# A minibinder for a SpoIIAA-like protein

The target is a SpoIIAA-like protein from Flavobacteriaceae, possibly a single domain of it. Its site combines helical surface with neighbouring loop residues.

Target sequence: MKSTPLATLDIDFATVKIYEHYVISQIKEGIVFEKKHLAKFHEIFETYYTGKPFVSIADRKNDYTIKPNMYMEQKFPSLVGIGVICYSEASYNISLFEQKFFKGNFSAFYSLKECISWAESIITKDNSKQ

Starting 70-residue minibinder: NEEEKIKVKEEFLEELKKKIKAVPNPTKLDKLDILHDVFVEFQKKYADNSELSEVAFDTAMDVYKEIKKQ

The target presents nonpolar P68, I94, L96, F97 and F101 among polar residues including D63, K67, N69, N93 and E98. The binder faces them with helices 2 and 3.

Every structure and binding effect described here is predicted by computation, not measured. Each trial makes substitutions in the incumbent, the best binder so far.

## Helices 2 and 3

Trial 1. What follows from Q to W at position 43 and Y to W at position 64?

Prediction: The pair ranks far worse. In the incumbent, Q43 on helix 2 hydrogen-bonds to target N93, and Y64 on helix 3 to the backbone of target K100. The variant cannot be placed reliably, so its contacts are unknown.

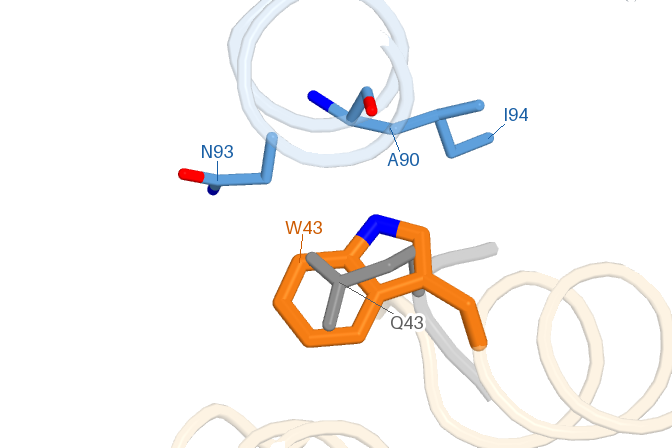
Q to W at position 43 near target A90, N93 and I94, with the old side chain gray, the new one orange and target residues blue. Each close-up shows one of several predicted models, with close polar atoms joined by dashes; the discussion ignores those that don't recur across predictions.

Trial 2. What about H to L at position 36 with F to Y at position 39, both on helix 2?

Prediction: These are predicted to weaken binding. Binder H36 hydrogen-bonds to target E98, while binder F39 lies against target N93, I94 and F97. Leucine cannot make that bond and tyrosine adds a hydroxyl, but no dependable structure shows whether either matters.

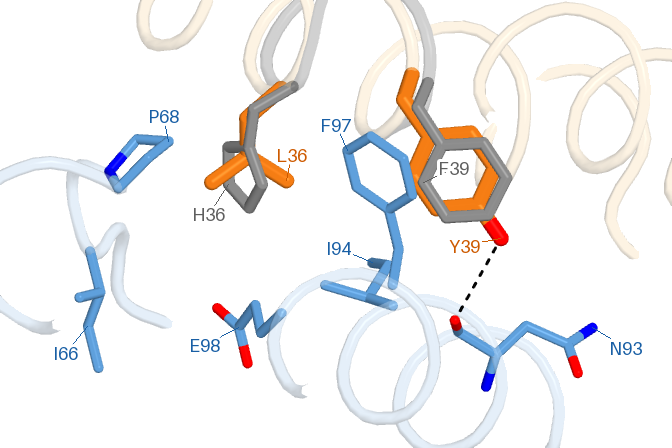
H to L at position 36 and F to Y at position 39, near target I94, F97 and E98.

Trial 3. How does D to P at position 33 fare?

Prediction: It ranks worse. Binder D33 only grazes target K67, P68 and N69, and the variant's placement is uncertain. Proline lacks a backbone amide hydrogen, so it may disturb helix 2.

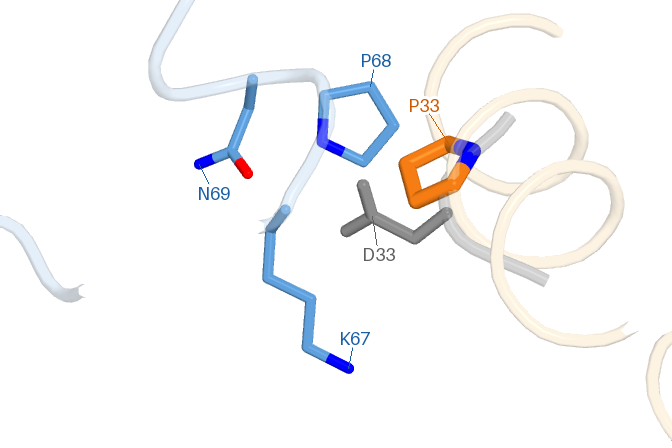
D to P at position 33, beside target K67, P68 and N69.

Trial 4. And D to Q at position 33 with H to I at position 36?

Prediction: This design is inferior by the score. Glutamine removes a charge near target K67, and isoleucine cannot reproduce histidine's bond to target E98. The new contacts are unresolved, and neither substitution can be singled out.

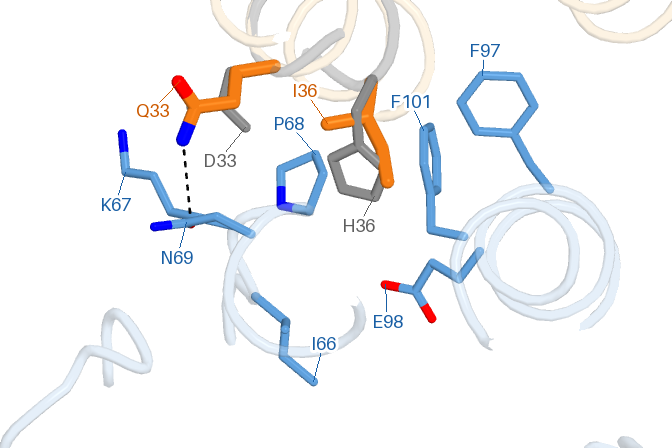
D to Q at position 33 and H to I at position 36, near target K67, N69 and E98.

Trial 5. What does A to W at position 60 do?

Prediction: It is predicted to bind far worse. Binder A60, on helix 3, rests against target F97. No trustworthy arrangement emerges for the variant; plausibly, an indole ring crowds a space suited to a methyl group.

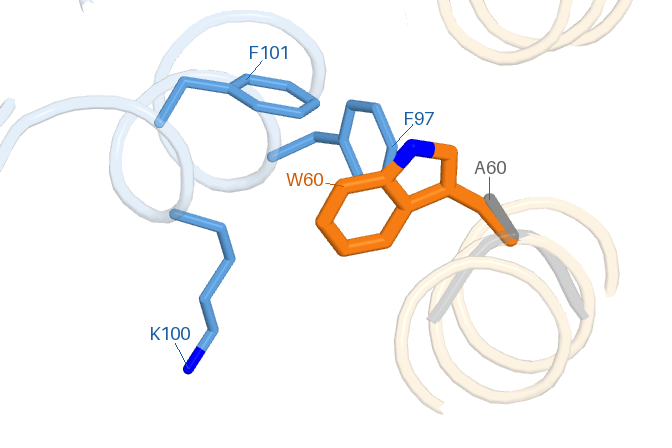
A to W at position 60, overlaid on the earlier design's pose, with target F97, K100 and F101.

## Along helix 2

Trial 6. Where does K to M at position 44 rank?

Prediction: About level, so the starting design remains the incumbent. Binder K44 forms a salt bridge with target D63, whereas methionine merely brushes target A90. The bridge may contribute little, as is common where water competes for charges.

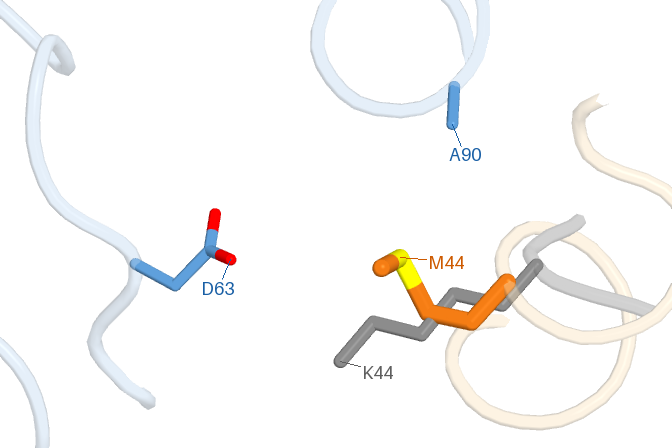
K to M at position 44, with target D63 and A90.

Trial 7. What comes of F to L at position 39?

Prediction: It is predicted to strengthen binding greatly, and becomes the incumbent. Phenylalanine touches target N93, I94 and F97; leucine keeps only F97, and binder Y64 loses its bond to the target K100 backbone. These losses do not explain the gain. Perhaps a smaller hydrophobic side chain lets the helices settle more comfortably.

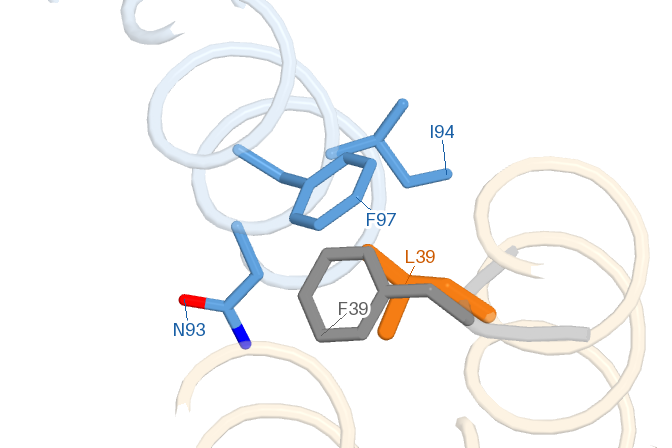
F to L at position 39, facing target N93, I94 and F97.

Trial 8. How about H to N at position 36 with Q to G at position 43?

Prediction: Together they rank far worse, with no reliable placement. The incumbent's H36 bonds to target E98 and the I66 backbone, while its Q43 meets target A90, N93 and I94. Asparagine may have too little reach, and glycine removes a side chain and tends to loosen helices.

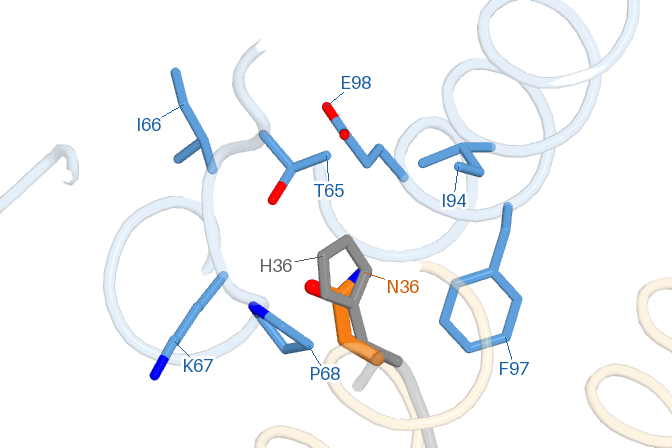
H to N at position 36, near target I66, P68, F97 and E98.

## Around target P68 and F101

Trial 9. What happens with L to Y at position 32?

Prediction: The variant is predicted to bind better and is carried forward. On helix 2, leucine touches target F101, while tyrosine also reaches target P68. Aromatic rings sit well against both phenylalanine and proline, which may outweigh binder M61 losing contact with target F97.

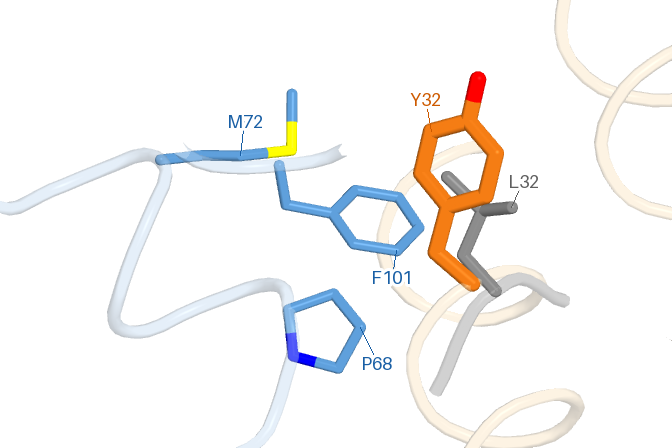
L to Y at position 32, with target P68, M72 and F101.

Trial 10. What does H to V at position 36 bring?

Prediction: It ranks far worse. Valine retains target P68 and F97 but loses T65 and the bond to E98, and binder Q43 stops nestling against target N93. Fresh contacts from binder V40, M61 and Y64 do not compensate. This isolated substitution suggests that histidine's combination of ring and hydrogen bond matters.

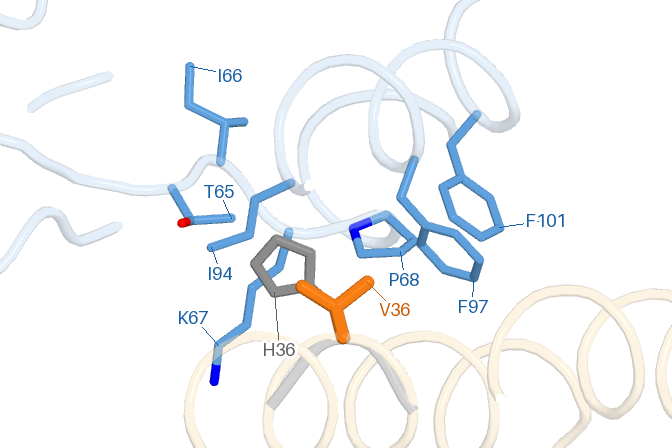
H to V at position 36, near target T65, P68 and F97.

Trial 11. And Y to V at position 32?

Prediction: This is far inferior by the score. Valine still touches target P68 and F101, and binder M61 and Y64 gain target F97, but binder D33 loses its bond to the target N69 backbone. Small, beta-branched valine probably covers the same partners less fully and suits a helix less well.

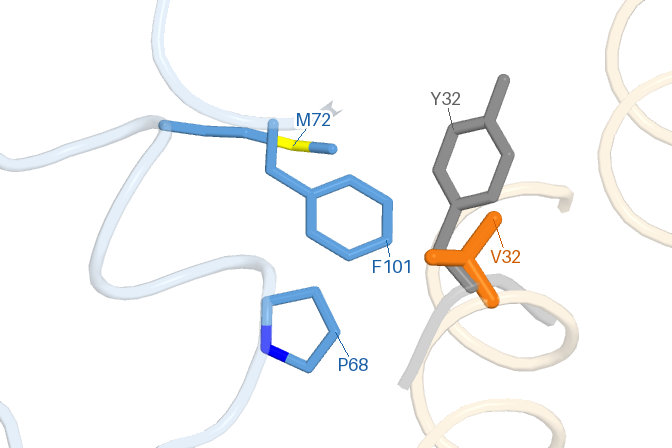
Y to V at position 32, with target P68, M72 and F101.

Trial 12. How do D to Y at position 33 and H to R at position 36 fare?

Prediction: They are predicted to weaken binding sharply. In the incumbent, D33 bonds to the target N69 backbone and H36 to target E98. The larger replacements might crowd this region, but their modelled positions are too uncertain to tell.

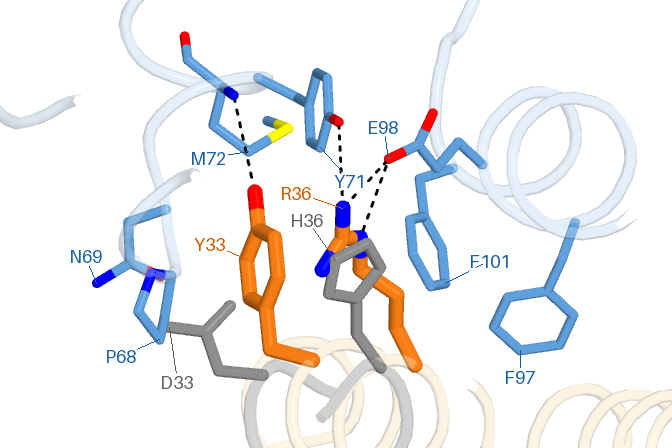
D to Y at position 33 and H to R at position 36, near target P68, N69 and E98.

## The target helix carrying N93

Trial 13. What is the effect of Q to L at position 43?

Prediction: It is predicted to bind worse. Leucine stays against target N93 and I94 but gives up A90 and the hydrogen bond to N93, while binder M61 regains target F97. Similar bulk apparently cannot replace glutamine's amide.

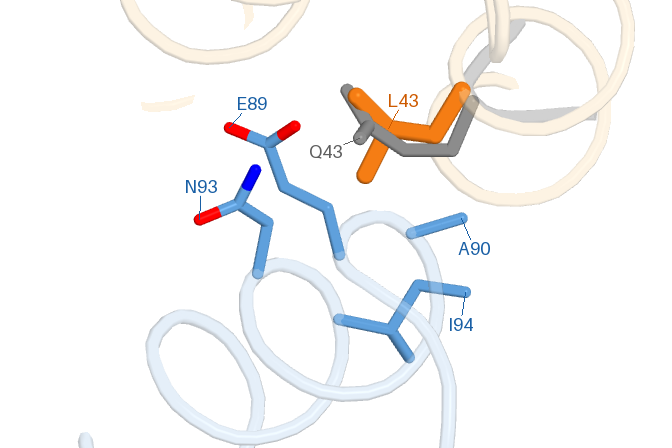
Q to L at position 43, beside target A90, N93 and I94.

Trial 14. What about Q to V at position 43 with A to W at position 60?

Prediction: The combination ranks far worse. Valine keeps target A90 and I94 but loses N93, and tryptophan reaches target F101 as well as F97. Binder S50 loses its bond to target E89, and binder F57 trades target L96 for I94. Helix 3 may be displaced, though either substitution could contribute.

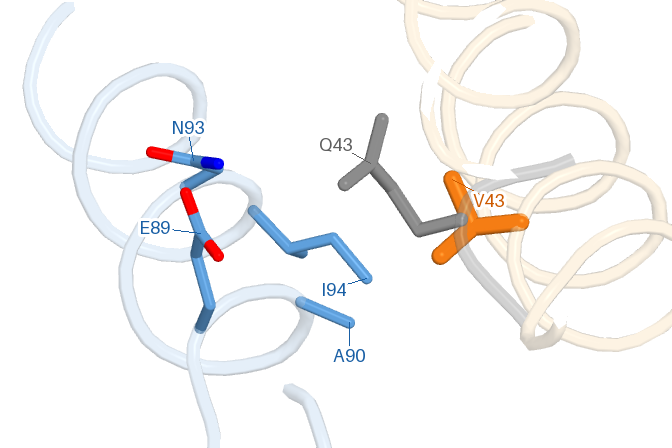
Q to V at position 43, beside target E89, A90, N93 and I94.

## The target stretch from K67 to M72

Trial 15. What follows from L to V at position 29 and D to N at position 33?

Prediction: The pair is superior by the score, and both are kept. On helix 2, valine sits against target N69 and M72, which leucine only skims. Asparagine preserves aspartate's contacts and adds a hydrogen bond to target N69, while binder M61 regains target F97. A closer fit may explain the gain, but the credit cannot be divided.

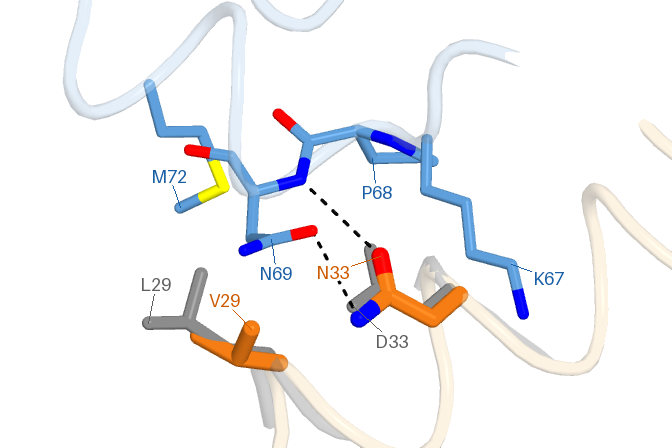
L to V at position 29 and D to N at position 33, with target K67, N69 and M72.

Trial 16. How does Y to L at position 32 with H to L at position 36 compare?

Prediction: It is predicted to bind far worse. Binder position 32 loses target M72. Position 36 gains target K67 but forfeits its bonds to E98 and the I66 backbone. Binder Q43 also loses its packing against target N93, and binder K44 its salt bridge. Nonpolar contact alone seems insufficient here.

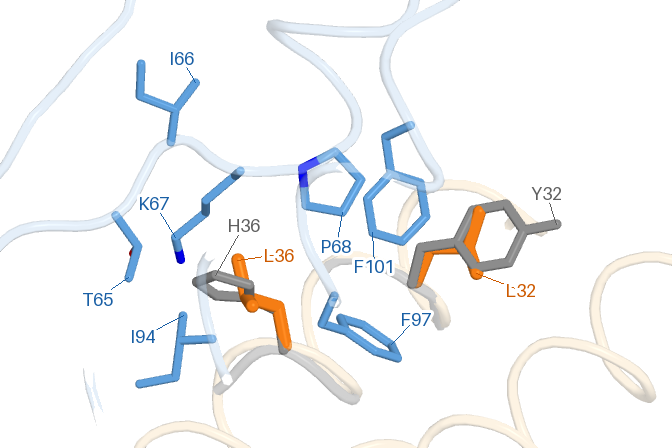
Y to L at position 32 and H to L at position 36, near target I66, P68, F97 and F101.

## The whole interface

The best design comes from trial 15 and ranks far better than the start, with a confidently predicted interface. It carries L to V at position 29, L to Y at position 32, D to N at position 33 and F to L at position 39.

Final sequence: NEEEKIKVKEEFLEELKKKIKAVPNPTKVDKYNILHDVLVEFQKKYADNSELSEVAFDTAMDVYKEIKKQ

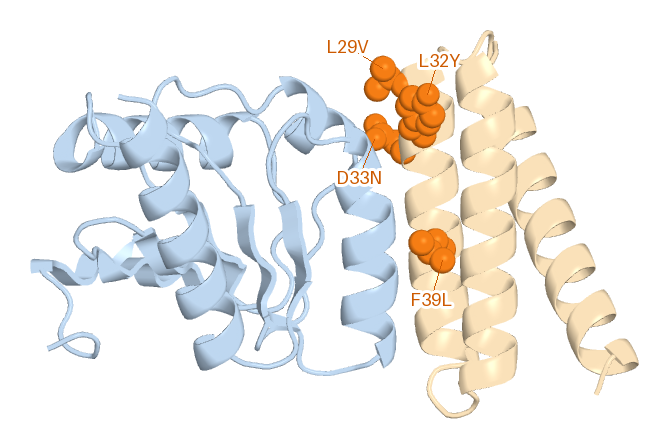
The final complex, with the target pale blue, the binder pale orange and side chains that differ from the start as orange spheres.

The predictions favor a hydrophobic surround for target F97, supplied by binder L35, L39, F57, A60 and M61, with leucine preferred to phenylalanine at 39 and alanine to tryptophan at 60. They favor binder Y32 spanning target P68, M72 and F101, and binder V29 and N33, as a pair, against target N69.

They also favor specific polar partners: binder H36 for target E98 and binder Q43 for target N93, whereas the salt bridge from binder K44 appears dispensable. The choices they discourage are replacing H36 or Q43, shrinking Y32, putting proline at 33 and adding tryptophan's bulk at 60.